Target: the beta-like region of a Methanospirillum hungatei DNA polymerase: MYVKNIQEIPLNNSRIKDAIERYLTLIRKKYEDRIEEFILYGSVARSENNEKSDVNLLTIGTDDSCEVEFDIIGLSFDVFMETGIDISPKYRSRKQFDEYCSFSFLQNVIHDGVRIA

Starting nanobody, numbered sequentially along the chain: QVQLQESGGGLVQAGGSLKLSCTASGLSSSIQVMGWFRQIARKKREFVASINVGGGKTNYLDSVKGRFIISRDDAKNTLYLQMNSLKPEDTAVYYCAAGLILSRRGDYFLFLYWGQGTQVTVSS

Co-folded model of the target and the binder:
Amino acid sequence: MYVKNIQEIPLNNSRIKDAIERYLTLIRKKYEDRIEEFILYGSVARSENNEKSDVNLLTIGTDDSCEVEFDIIGLSFDVFMETGIDISPKYRSRKQFDEYCSFSFLQNVIHDGVRIA
Amino acid sequence: QVQLQESGGGLVQAGGSLKLSCTASGLSSSIQVMGWFRQIARKKREFVASINVGGGKTNYLDSVKGRFIISRDDAKNTLYLQMNSLKPEDTAVYYCAAGLILSRRGDYFLFLYWGQGTQVTVSS
Repeated sequence: MYVKNIQEIPLNNSRIKDAIERYLTLIRKKYEDRIEEFILYGSVARSENNEKSDVNLLTIGTDDSCEVEFDIIGLSFDVFMETGIDISPKYRSRKQFDEYCSFSFLQNVIHDGVRIA
Repeated sequence: QVQLQESGGGLVQAGGSLKLSCTASGLSSSIQVMGWFRQIARKKREFVASINVGGGKTNYLDSVKGRFIISRDDAKNTLYLQMNSLKPEDTAVYYCAAGLILSRRGDYFLFLYWGQGTQVTVSS
């Protein structure tokens, strides 16, 4: 069994939790089973964030088209308007992620996103 | 405001049983998984058990499998951990948690909400 978690975010930071929940709900509502996984990375994933930190989320899905990435940028803006939290979305298809995991960006995502609590 | 409150911890002799409870309030309908973690002094929290909301699929740490049973009462919004055949190495602070499933395969969890913990001490 492989389990990831976020180490404790400061108690007064409930808006980040709400933003993550809302963002995932919106994406899943629109794309359903075409989403394979989400990976939280960066300072929020490392519990090194402050109130101005972006929430970095990589979405891995089945579609190779850029339309999905364009849509998730719009959804992240909707979340910002509702919560004040800036989610920095990235999208890769499963194929793109598997082929390019050696690139510096994706190595940082893998390092942060698979940390075991 | 989301709150998770553990209860049922205490001192028990080796071979004994204990049932932990976790009452949840304020959880949104987007919550997909609840679970128990434990922390042995000066070590990182370790996963103990999880149960999926709405499917009842469970997962267990190998060392507790067959001895611990996770369950959930949807009507009371309450999570349980029945701990049987307790050993001194089960001594820890036990934490209730609630979160999201990040993968379609169900192999990645993100636990967002945590209780304050309840002490379980198993004496020889």

Nothing here is measured experimentally; all structures and binding effects are computational predictions.

## Mutant 1: p.Asn59Glu

In CDR2, p.Asn59Glu is predicted to weaken binding. The binder's Asn59 rests against target Met1, whereas Glu59 forms a salt bridge with target Lys4. Binder Arg45 also pairs with target Glu8. These attractive-looking contacts don't explain the decline, though exposed salt bridges often contribute little. The starting design remains the parent.

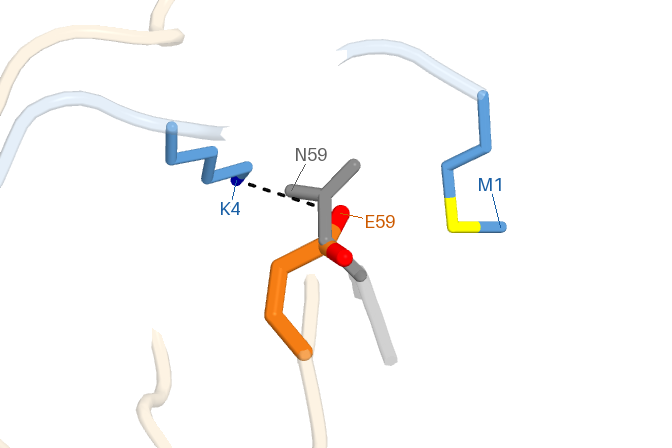
p.Asn59Glu beside target Met1 and Lys4, with the old side chain gray, the new one orange and target residues blue. Dashes in these pictures mark polar contacts in a single prediction; the text counts only contacts that most of the models share.

## Mutant 2: p.Phe109Leu

Calculations indicate that p.Phe109Leu, in CDR3, favors complex formation. Leucine keeps the contact with target Val3 and adds backbone-to-backbone hydrogen bonds with target Asn5 and Gln7. Binder Trp114 also gains a hydrogen bond to the target's Ile9 backbone. A smaller but still substantial hydrophobic side chain may let the loop settle along this strand. This mutant becomes the parent.

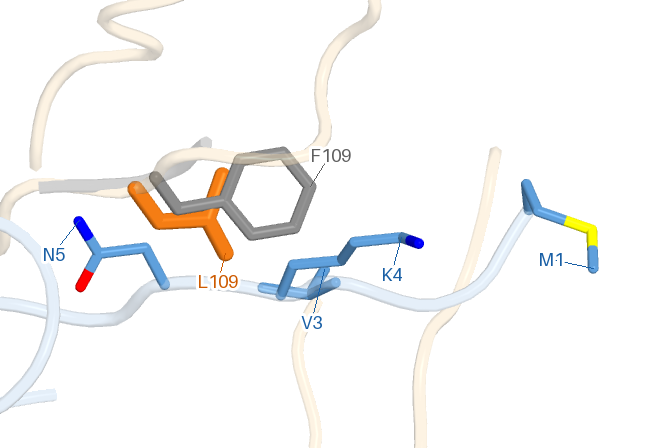
p.Phe109Leu with target Met1, Val3, Lys4 and Asn5.

## Mutant 3: p.Tyr113Asn

With p.Tyr113Asn, much of the predicted affinity is lost. The CDR3 tyrosine lies against Lys17 and Glu21 on a target helix and hydrogen-bonds to Glu21. Asparagine retains only the Lys17 contact, probably because it is too short to span both residues. Tyr113 stays.

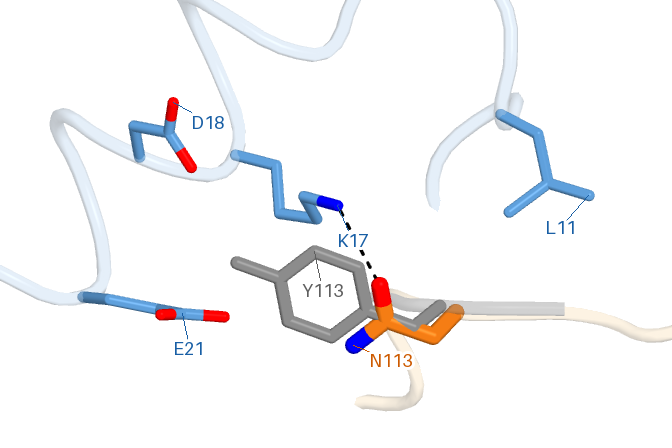
p.Tyr113Asn with target Leu11, Lys17, Asp18 and Glu21.

## Mutant 4: p.Ser103Glu

The p.Ser103Glu mutant is predicted to bind far less tightly than the parent. In CDR3, Ser103 only grazes target Arg28, Glu36 and Glu37. The mutant has no reliable pose, so the cause is uncertain, but a larger, negative side chain could be repelled by those glutamates. Serine is kept.

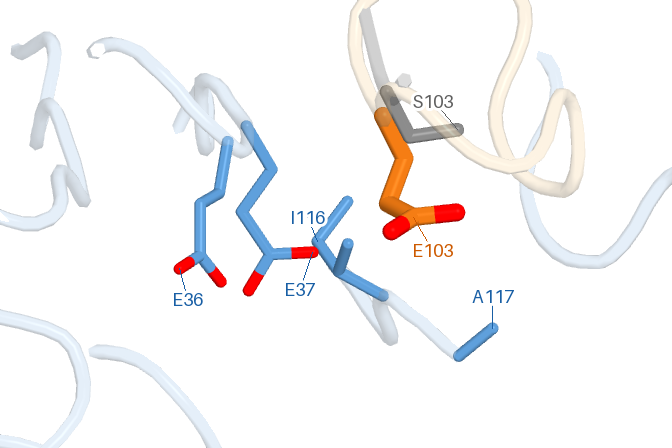
p.Ser103Glu with target Glu36, Glu37, Ile116 and Ala117.

## Mutant 5: p.Leu110Asp

For p.Leu110Asp, the computed verdict is a severely impaired binder. The parent's CDR3 leucine nestles against target Gln7, Ile9 and Leu40, a largely hydrophobic patch. The mutant cannot be placed with confidence. Aspartate would presumably give up that packing and pay to bury a charge, and it is dropped.

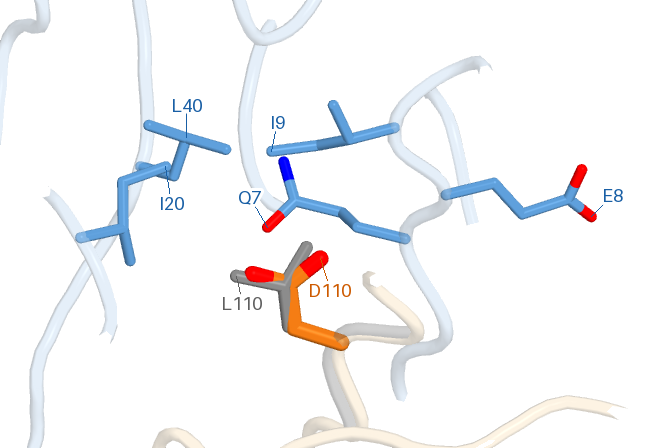
p.Leu110Asp laid onto the parent's pose, with target Gln7, Ile9, Ile20 and Leu40.

## Mutant 6: p.Leu102Glu

Modeling suggests that p.Leu102Glu greatly loosens binding. Leu102, in CDR3, pairs its backbone with that of target Phe38 and packs against the same residue. No dependable pose emerges with glutamate, whose charge is probably a poor substitute for leucine's close nonpolar fit. The parent is unchanged.

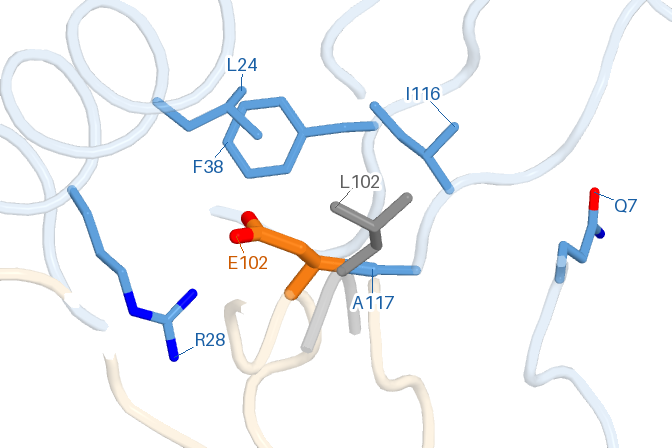
p.Leu102Glu with target Gln7, Leu24, Arg28 and Phe38.

## Mutant 7: p.Tyr108Thr

The CDR3 substitution p.Tyr108Thr sharply weakens predicted binding. The tyrosine contacts target Asn5, Gln7 and Ile39, and hydrogen-bonds to Gln7 and the Leu40 backbone, linking separate target strands. The mutant's placement is uncertain, but threonine likely lacks the reach and surface for this job despite its hydroxyl. Tyr108 remains.

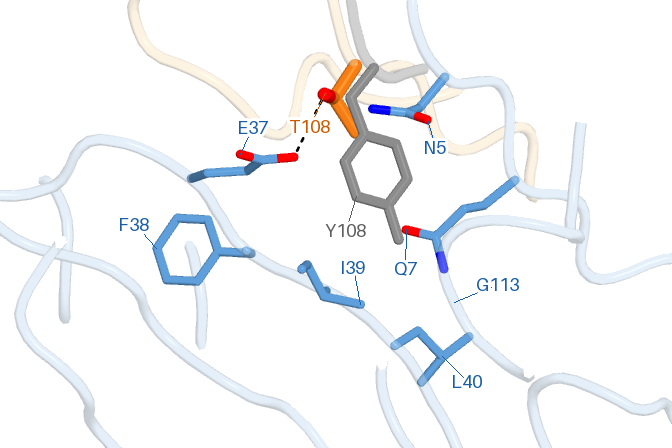
p.Tyr108Thr with target Asn5, Gln7, Ile39 and Leu40.

## Mutant 8: p.Leu112Arg

By calculation, p.Leu112Arg strongly disfavors complex formation. In CDR3, Leu112 sits against target Ile9, Lys17 and Glu21, with its backbone hydrogen-bonded to Lys17. Arginine might seem a partner for Glu21, but yields no trustworthy pose. Its charge may be unwelcome beside Ile9 and Lys17. It is not carried forward.

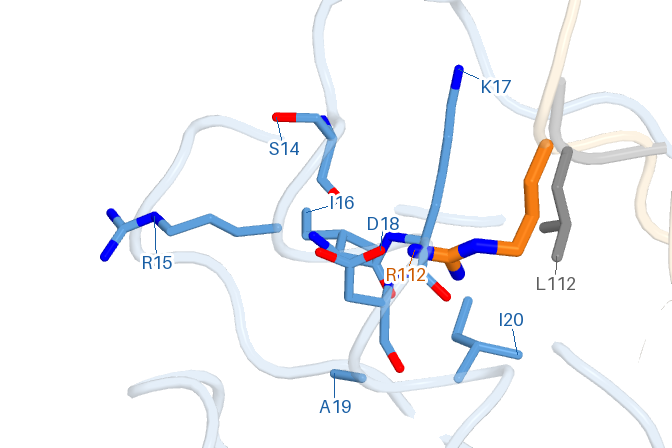
p.Leu112Arg laid onto the parent's pose, with target Ile16, Lys17, Asp18 and Ile20.

## Mutant 9: p.Arg104Asp

As a result of p.Arg104Asp, predicted affinity falls steeply. The CDR3 arginine forms a salt bridge with target Glu36 and a hydrogen bond to the target's Asp33 backbone. Aspartate loses both, although packing and backbone pairing with Glu36 survive. A short, negative side chain seems ill suited to this acidic patch. Arg104 is retained.

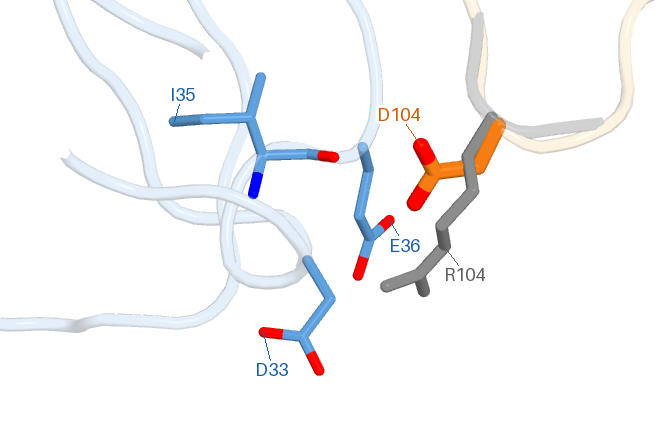
p.Arg104Asp with target Asp33, Ile35 and Glu36.

## Mutant 10: p.Ser30Thr

The p.Ser30Thr mutant is expected to bind about as tightly as the parent. In CDR1, the parent's serine just brushes target Glu21 and Thr25. Threonine hydrogen-bonds to Glu21, and binder Phe47 picks up target Ile116, with no clear net benefit. Either small hydroxyl side chain apparently serves, and Ser30 stays.

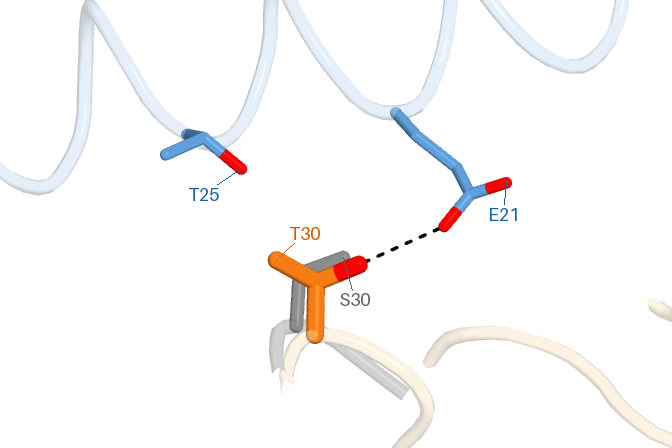
p.Ser30Thr with target Glu21 and Thr25.

## Mutant 11: p.Leu109Ala

The prediction for p.Leu109Ala is a much poorer binder. Leu109 packs against target Val3 while its backbone pairs with target Asn5 and Gln7. Alanine could in principle make those backbone bonds, yet gives no convincing pose. Taken with mutant 2, this suggests a size optimum, with leucine fitting better than phenylalanine and alanine offering too little. Leucine is kept.

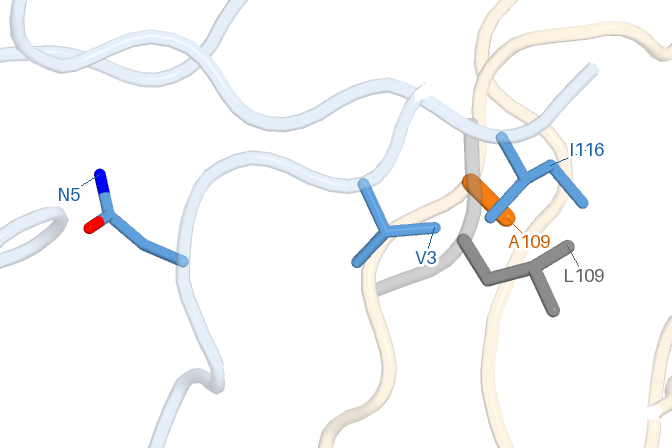
p.Leu109Ala with target Val3, Asn5 and Ile116.

## Mutant 12: p.Arg104Lys

The modeled complex suggests that p.Arg104Lys leaves binding essentially unchanged. Lysine keeps the hydrogen bond to the target's Asp33 backbone, along with packing and backbone pairing at target Glu36, but lacks arginine's salt bridge. That bridge therefore looks dispensable. Given the aspartate result, a long, positive hydrogen-bond donor is probably what matters. The parent keeps arginine.

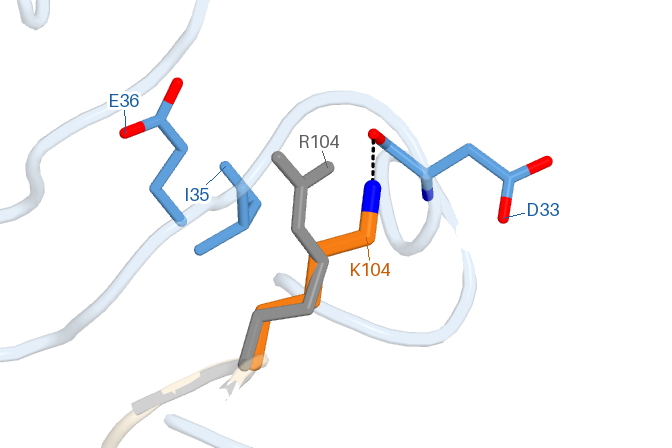
p.Arg104Lys with target Asp33, Ile35 and Glu36.

## Mutant 13: p.Leu102Val

The substitution p.Leu102Val is predicted to weaken binding greatly. Valine preserves both packing and backbone pairing with target Phe38. Elsewhere, binder Leu100 gains contact with target Leu24 and binder Tyr113 hydrogen-bonds to target Asp18, while binder Tyr108 loses its bond to the target's Leu40 backbone.

These changes don't obviously account for so large a drop. The shorter, beta-branched valine may fill the site poorly and shift the loop. Leu102 stays.

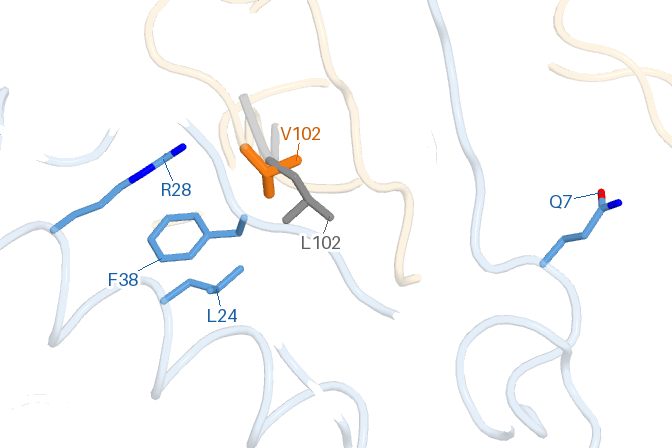
p.Leu102Val with target Gln7, Leu24, Arg28 and Phe38.

## Mutant 14: p.Lys57Arg

Calculations indicate that p.Lys57Arg is roughly neutral toward complex formation. Neither side chain at this CDR2 position makes a lasting contact with the target, which likely explains why exchanging one positive residue for another matters so little. The parent stands.

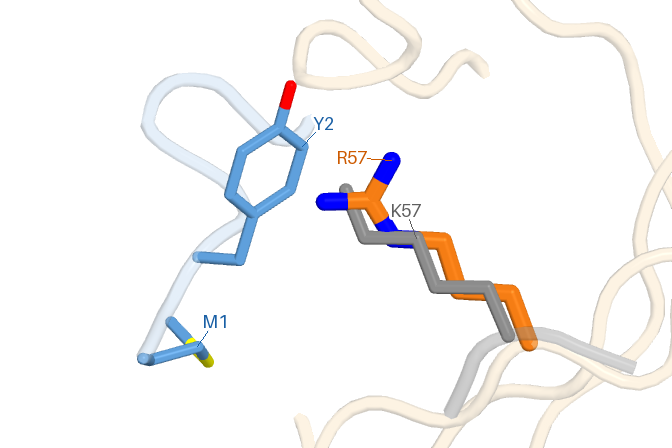
p.Lys57Arg with target Met1 and Tyr2.

## Mutant 15: p.Leu112Met

With p.Leu112Met, predicted affinity is gained. Methionine retains leucine's contacts with target Ile9, Lys17 and Glu21, including the backbone hydrogen bond to Lys17, and also reaches target Ile20. Unlike arginine, it adds length without charge, which plausibly fills this hydrophobic site better. The gain comes despite binder Arg105 now lying near the like-charged target Lys4. This mutant becomes the parent.

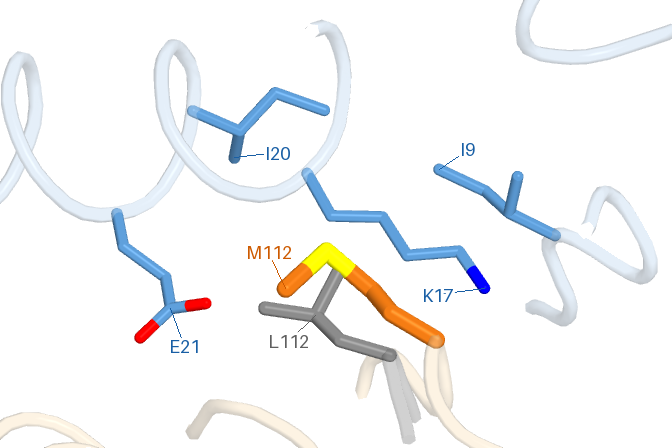
p.Leu112Met with target Ile9, Lys17, Ile20 and Glu21.

## Mutant 16: p.Leu102Ala

The p.Leu102Ala mutant is computed to bind far more weakly than its parent. Alanine removes most of the side chain that meets target Phe38, and no reliable pose is found. With glutamate and valine also faring badly, the site appears to need leucine's length and shape as well as its hydrophobicity. The substitution is discarded.

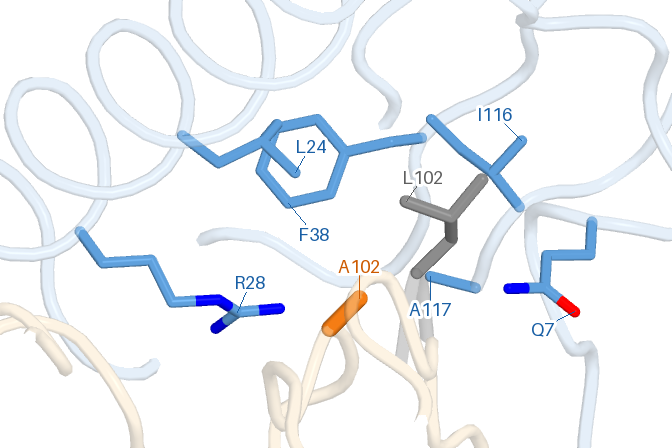
p.Leu102Ala with target Gln7, Leu24, Arg28 and Phe38.

## What the predictions favor

The best design overall carries p.Phe109Leu and p.Leu112Met. It has a confidently modeled interface and is predicted to bind far better than the starting nanobody.

Final sequence: QVQLQESGGGLVQAGGSLKLSCTASGLSSSIQVMGWFRQIARKKREFVASINVGGGKTNYLDSVKGRFIISRDDAKNTLYLQMNSLKPEDTAVYYCAAGLILSRRGDYLLFMYWGQGTQVTVSS

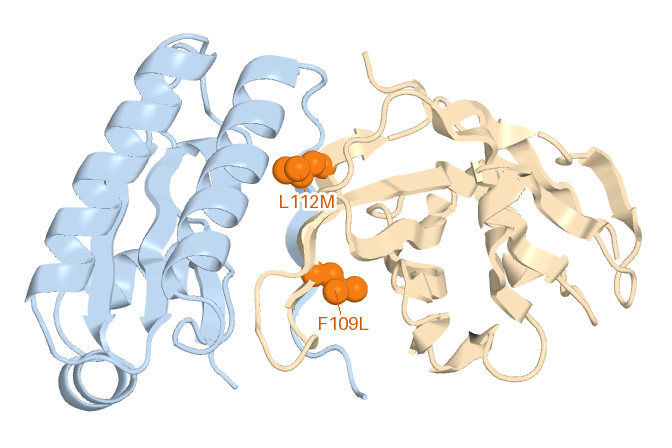
The whole final complex, with the target pale blue, the binder pale orange and the side chains from p.Phe109Leu and p.Leu112Met as orange spheres.

CDR3 carries most of the modeled interface, pairing its backbone with the target's strands around Asn5 to Ile9 and Glu36 to Phe38. The predictions favor well-fitted hydrophobic side chains along this loop: Leu102 against target Phe38, Leu109 against Val3, Leu110 against Ile9 and Leu40, and Met112 reaching Ile20.

They also favor tyrosines at binder positions 108 and 113, which combine broad packing with hydrogen bonds, and arginine or lysine at 104, facing the target's Asp33 and Glu36. Binder positions 30 and 57 tolerate the conservative substitutions tried.

Avoid charges at binder positions 102, 110 and 112, acidic residues at 59, 103 and 104, and smaller replacements for Leu102, Tyr108, Leu109 or Tyr113. An extra salt bridge or hydrogen bond alone does not guarantee better predicted binding to this target.